# A nanobody against a Lactobacillus PRD domain protein

The surface this nanobody covers on its target, a PRD domain protein from Lactobacillus, is built from helices and adjoining loops. Methionines, leucines and isoleucines give it a hydrophobic character, with lysines, an arginine and several acidic side chains among them.

Target sequence: MWSFLMQKQTKNKLNMLLQAGKINDLDVEFLNEIDNDLSKYDDGNKEEMLLIHVAMTISRQRNNEMIDVMPADLWQQIENKPVFQRAKQYWLEKKAKSPIILSKDEDQYIIMHIVNVLSKGGH

Starting binder: AVQLQASGGGFVQPGGSLRLSCAASGFPFRLLNVGWFRQAPGKEREFVSAISGSGGRTYYADSVKGRFTISRDNSKNTVYLQMNSLRAEDTATYYCAAKPGPGRLSPEPELYMYWGQGTQVTVSS

None of these binders has been made or assayed, so structures and outcomes alike are computed. Numbering is sequential along each chain and follows no antibody scheme.

At the start, CDR3 supplies most of the contacts, reaching from the target's Lys13 and Lys22 across Met49, Ile52 and Met56 to the loop around Ile67. CDR1 lies against the target's Leu74, Met112 and His113, and CDR2 forms a salt bridge to its Asp68. Every substitution is in the binder, and each mutant is built on the running best and compared with it.

## Glu108 to Trp, Leu111 to Gln

With tryptophan in place of Glu108 and glutamine in place of Leu111, much predicted affinity is lost. Leu111 originally rests against the target's Lys22, which Glu108 grazes. The mutant cannot be placed reliably, so we have no new contacts to inspect. Losing a nonpolar contact or a negative charge near that lysine could each matter.

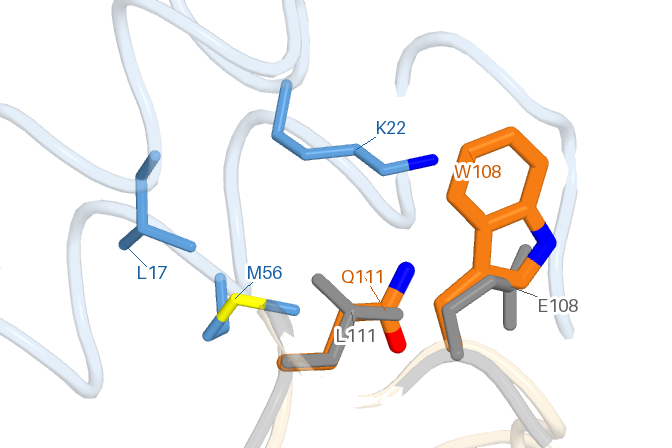
Gln111 and Trp108 near target Leu17, Lys22 and Met56, with old side chains gray, new ones orange and target residues blue. The close-ups each come from a single predicted structure, whose polar contacts are dashed; the text goes by what most predictions agree on, which may be fewer bonds.

## Gly101 to Gln, Tyr114 to Asn

Predicted affinity with glutamine in place of Gly101 and asparagine in place of Tyr114 turns out lower. Gly101's backbone hydrogen bond to the target's His53 gives way to glancing contacts. Tyr114 lies against target Lys13 and Met49 and hydrogen-bonds to Glu48, whereas the shorter asparagine only brushes target Asn45. Either loss could be responsible.

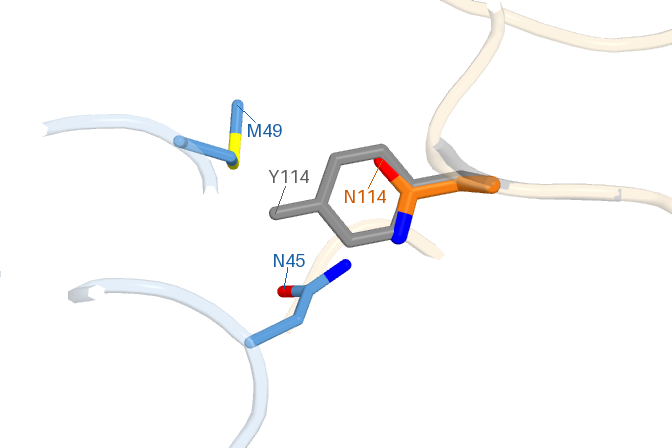
Asn114 near target Asn45 and Met49, with the old binder laid onto the new pose.

## Arg104 to Lys

Lysine in place of Arg104 makes the nanobody bind about the same in the model. Both side chains lie against the target's Glu65, and lysine adds a salt bridge without evident benefit. Either long, positive residue seems to suit this spot. The starting design remains the running best.

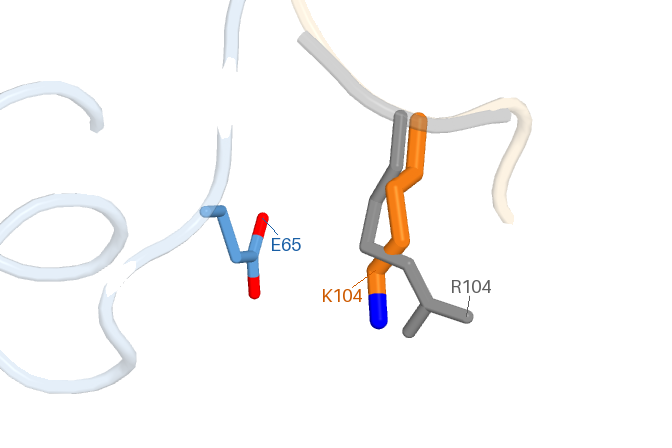
Lysine in place of Arg104, beside target Glu65.

## Val34 to Ile, Pro107 to Ser

The form with isoleucine in place of Val34 and serine in place of Pro107 is predicted to grip the target more tightly. Neither position makes steady contact before or after, so the contacts do not explain the gain. An effect on loop shape is conceivable. Both substitutions are carried forward.

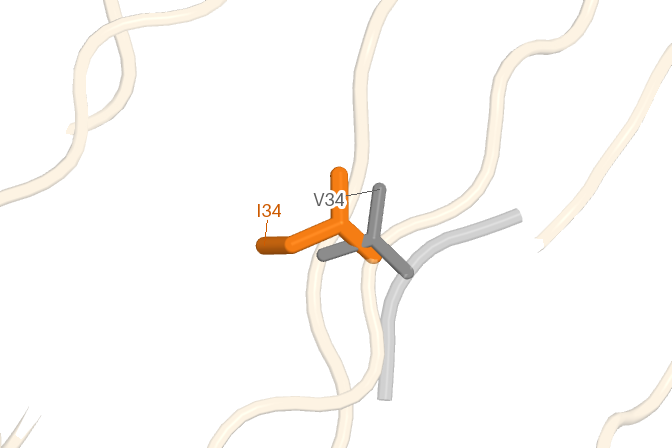
Isoleucine in place of Val34, with no target residue close enough to draw.

## Leu31 to Arg, Pro102 to Glu

Arginine in place of Leu31 with glutamate in place of Pro102 is a large predicted regression from the running best. Leu31 sits among the target's Met70, Pro71, Leu74 and Met112. Pro102 meets target Ile67 and Tyr109, and its backbone hydrogen-bonds to Arg60. No dependable binding arrangement emerges for the mutant, plausibly because charges are costly to bury in these largely nonpolar sites.

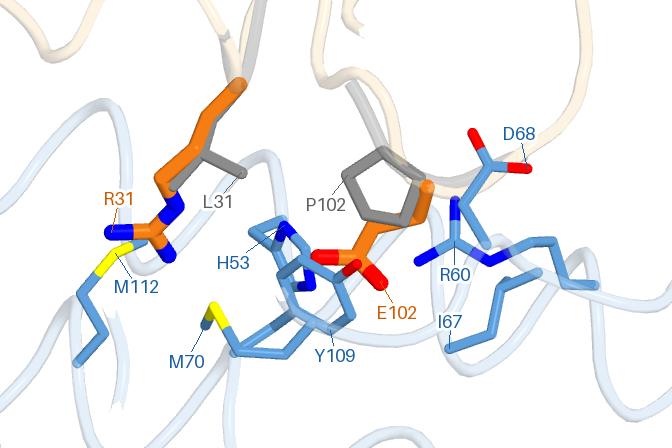
Glu102 and Arg31 laid onto the earlier design's pose, with target His53, Arg60, Ile67, Asp68, Met70, Tyr109 and Met112.

## Pro102 to Phe, Leu111 to Tyr

Phenylalanine in place of Pro102 and tyrosine in place of Leu111 are expected to make the binder far inferior to the running best. Proline's fit against target Ile67 and Tyr109, and leucine's against Lys22, give way to an uncertain pose. The aromatic rings may be too bulky, or the loop may need proline's rigidity.

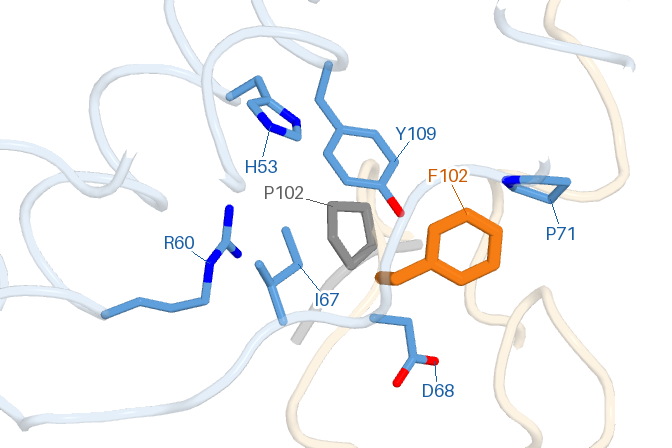
Phe102 with target His53, Arg60, Ile67, Asp68, Pro71 and Tyr109.

## Lys99 to Ile

With isoleucine in place of Lys99, a great deal of predicted affinity is gained. Direct contact actually shrinks: lysine leans on the target's Met56, while isoleucine hardly reaches it.

The neighbors rearrange, however. The binder's Pro102 trades its hydrogen bond to target Arg60 for a backbone-to-backbone bond with Asp68. Its Leu31 exchanges target Met70 for Tyr109, and its Pro100 leaves target Met56. The branched side chain may reshape CDR3, or removing a charge beside a hydrophobic surface may be the benefit. This mutant becomes the running best.

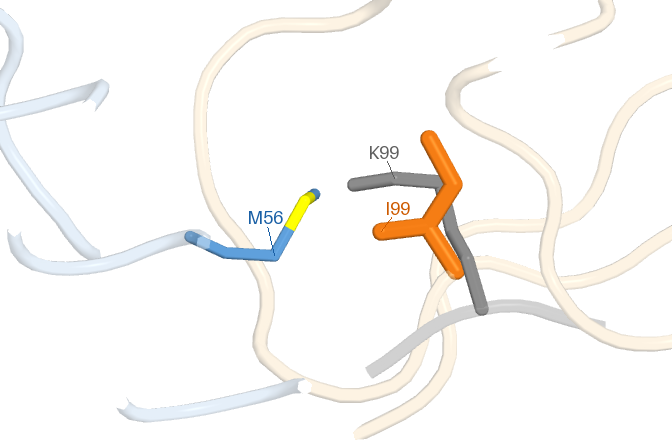
Isoleucine in place of Lys99, near target Met56.

## Gly101 to Asp

Computed affinity with aspartate in place of Gly101 turns out essentially unchanged. Glycine only skims the target's His53, Arg60 and Ile67, while aspartate settles against His53 and Ile67 and forms a salt bridge with Arg60. The cost of desolvating the carboxylate may cancel this, as may a new close approach of binder Arg104 to the like-charged target Lys22. Glycine stays.

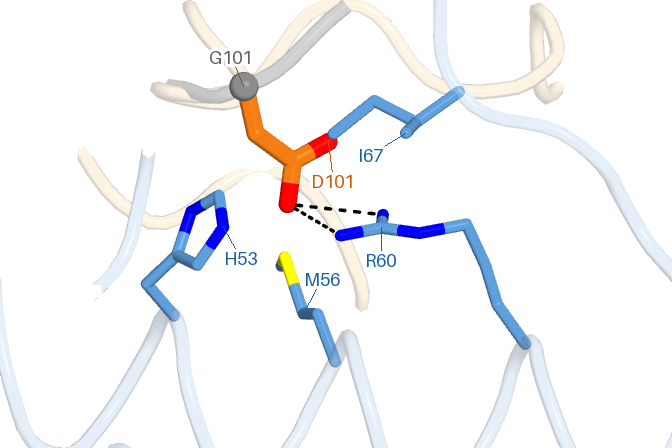
Asp101 with target His53, Met56, Arg60 and Ile67.

## Met113 to Asp

Aspartate in place of Met113 makes the nanobody bind far worse in the model. Methionine nestles against the target's Lys13, Leu17 and Ile52, with a backbone hydrogen bond to Lys13. The mutant has no trustworthy placement. Despite the nearby lysine, a short, charged side chain is probably a poor match for this greasy patch.

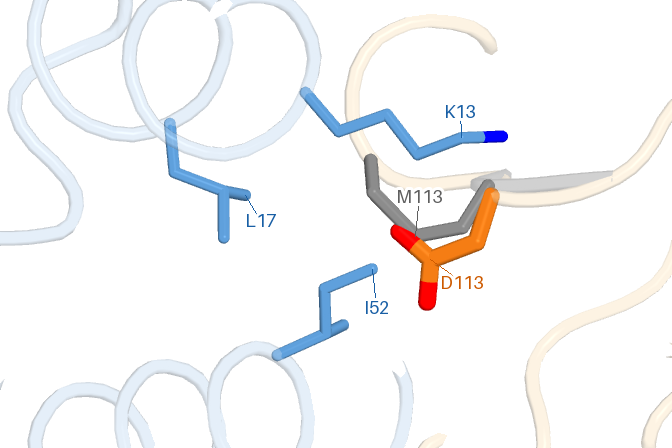
Asp113 laid onto the earlier design's pose, with target Lys13, Leu17 and Ile52.

## Gly56 to Asp, Pro100 to Leu

The form with aspartate in place of Gly56 and leucine in place of Pro100 is predicted to hold the target more tightly. Pro100 contacts target Met49; leucine keeps that and reaches Ile52, which the binder's Tyr114 now also meets. Binder position 56 has no steady contact either way. Better hydrophobic coverage is a plausible cause, though the two substitutions cannot be separated. Both are carried forward.

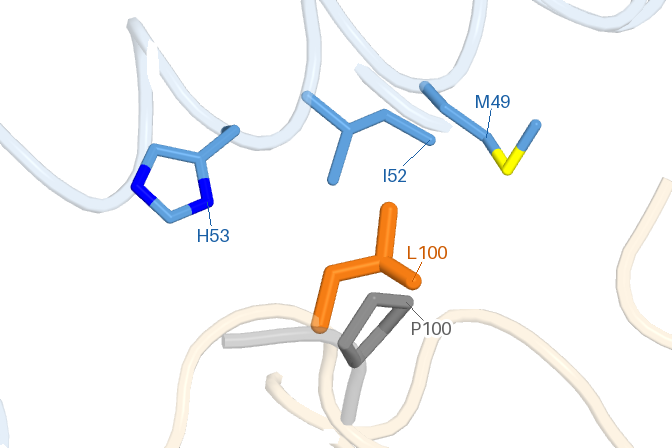
Leu100 with target Met49, Ile52 and His53.

## Pro102 to Leu, Arg104 to Leu

Leucine in place of both Pro102 and Arg104 is a steep predicted step back from the running best. Leu102 keeps the backbone bond to target Asp68 but loses proline's packing against Ile67 and Tyr109. Leu104 cannot reproduce arginine's salt bridge to target Glu65 and merely grazes that residue and Met66. Both positions thus engage the target less fully.

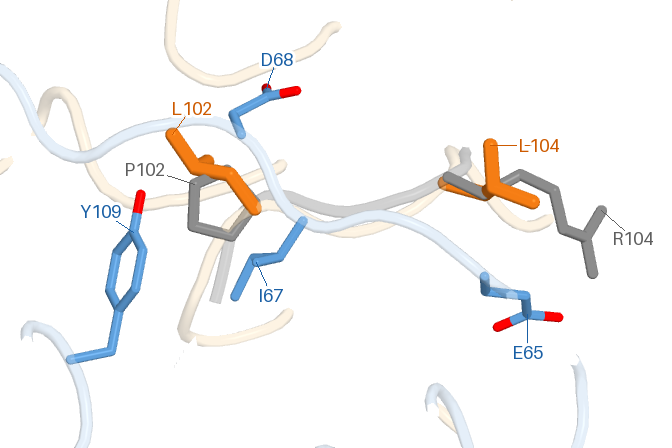
Leu102 and Leu104 with target Glu65, Ile67, Asp68 and Tyr109.

## Met113 to Trp

Tryptophan in place of Met113 is expected to leave the binder far inferior to the running best. The ring still touches target Lys13, Leu17 and Ile52, but the backbone hydrogen bond to Lys13 disappears. The binder's Leu31, Leu100 and Glu110 also lose target Pro71, Ile52 and Ala20, respectively. This suggests that extra bulk shifts the binder, and that hydrophobicity alone is not enough here.

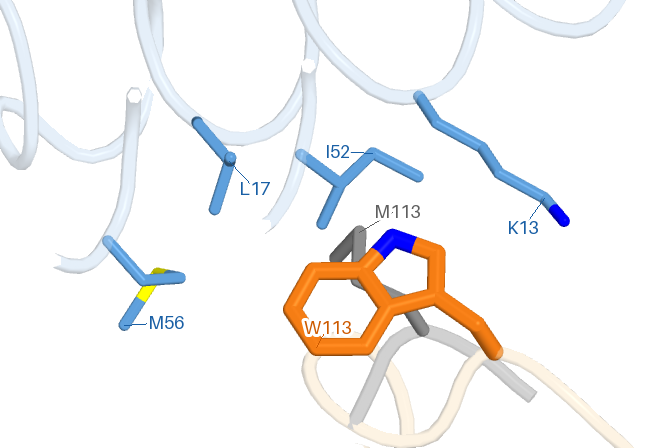
Trp113 with target Lys13, Leu17, Ile52 and Met56.

## Arg57 to Phe, Gly103 to Gln

With phenylalanine in place of Arg57 and glutamine in place of Gly103, predicted affinity falls sharply. Arginine's salt bridge to target Asp68 vanishes, and phenylalanine finds no steady partner. Where glycine scarcely touches the target, glutamine reaches its Met56 and hydrogen-bonds to its Arg60. Yet the binder's Pro102 loses its backbone bond to Asp68, and the losses at that aspartate may outweigh the new contacts.

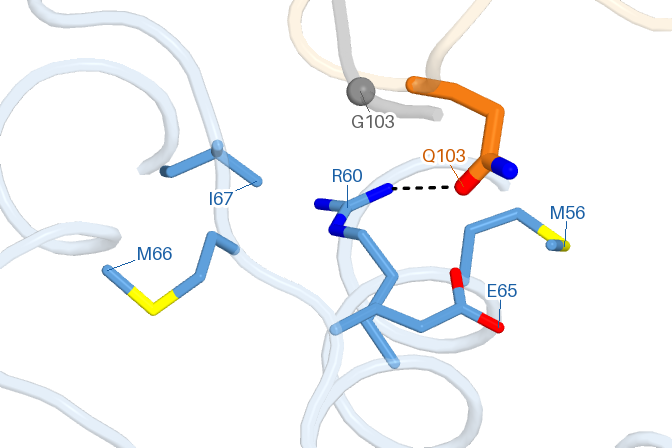
Gln103 with target Met56, Arg60, Glu65, Met66 and Ile67.

## Leu111 to His, Tyr114 to Lys

Modelled affinity with histidine in place of Leu111 and lysine in place of Tyr114 turns out much lower. Histidine retains leucine's contacts with target Lys22 and Met56. Lysine replaces tyrosine's hydrogen bond to target Glu48 with a salt bridge, but gives up Ile52 and sits close to the target's Lys13. Repulsion and lost packing could well cost more than the bridge returns.

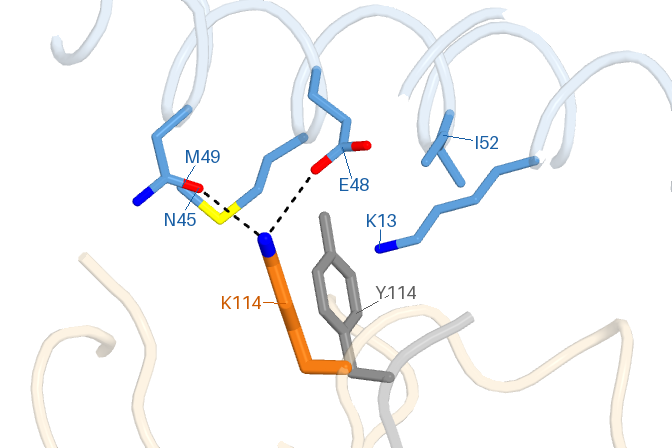
Lys114 with target Lys13, Asn45, Glu48, Met49 and Ile52.

## Leu100 to Thr, Pro102 to Lys

Threonine in place of Leu100 and lysine in place of Pro102 make the nanobody bind far worse, by prediction. Leucine covers target Met49 and Ile52, whereas the smaller, polar threonine only brushes Met49 and His53. Lys102 keeps the backbone bond to target Asp68 but loses Ile67. The binder's Tyr114 also lets go of target Glu48 and Ile52, suggesting a wider loosening.

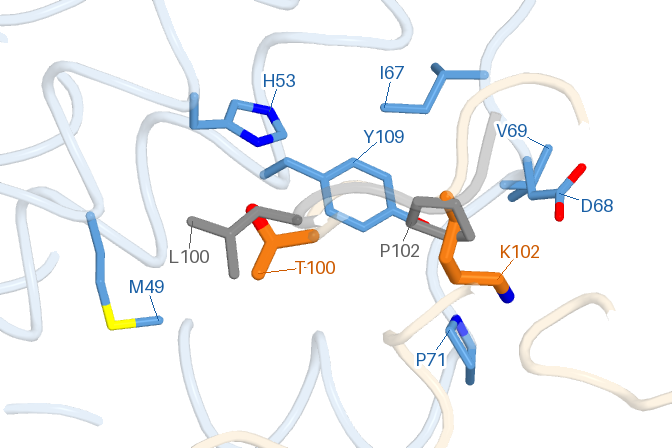
Lys102 and Thr100 with target Met49, His53, Ile67, Asp68, Val69, Pro71 and Tyr109.

## Pro102 to Gly, Leu111 to Phe

The form with glycine in place of Pro102 and phenylalanine in place of Leu111 is predicted to grip less tightly. Glycine preserves the backbone bond to target Asp68 but has no ring to lay against Ile67 and Tyr109. Phenylalanine keeps target Lys22 and Met56 and adds Leu17, which apparently does not compensate.

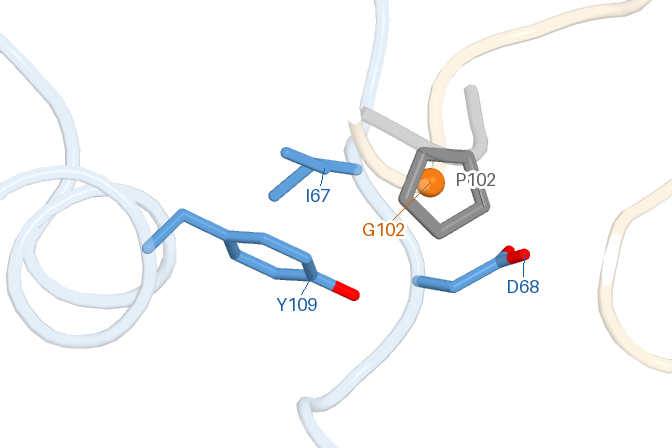
Gly102 with target Ile67, Asp68 and Tyr109.

## The resulting design and what the target wants

The overall best carries isoleucine in place of both Val34 and Lys99, aspartate in place of Gly56, leucine in place of Pro100 and serine in place of Pro107. It is predicted to bind far better than the start, with a confidently modelled interface.

Final binder: AVQLQASGGGFVQPGGSLRLSCAASGFPFRLLNIGWFRQAPGKEREFVSAISGSGDRTYYADSVKGRFTISRDNSKNTVYLQMNSLRAEDTATYYCAAILGPGRLSSEPELYMYWGQGTQVTVSS

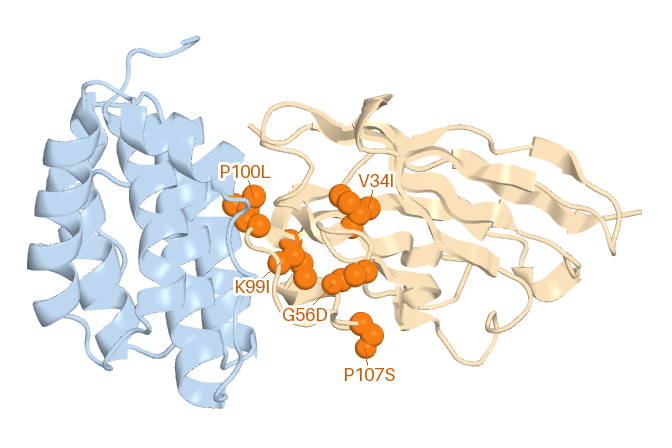
The whole final complex, with the target pale blue, the binder pale orange and side chains that differ from the start as orange spheres.

The predictions favor a CDR3 that covers the target's Leu17, Met49, Ile52 and Met56 with well-fitted nonpolar side chains. The binder does this with Leu100, Leu111, Met113 and Tyr114, the last also hydrogen-bonding to target Glu48. Single substitutions give the firmest evidence: isoleucine is strongly preferred to lysine at binder position 99, and methionine to aspartate or tryptophan at 113.

At the target's loop, the predictions favor the binder's Pro102, with its ring against Ile67 and Tyr109 and its backbone bonded to Asp68. Every mutant lacking this proline fares worse, although each carries a second substitution. In CDR1, the binder's Phe27 and Leu31 extend the nonpolar cover toward target Met112.

Around these contacts, the binder's Arg30, Arg57, Arg104 and Glu108 pair with the target's Asp73, Asp68, Glu65 and Lys22, respectively. The predictions favor keeping that charge pattern while avoiding charges in the hydrophobic patches, excess bulk at binder position 113, and new polar contacts that come at the expense of existing packing or backbone hydrogen bonds.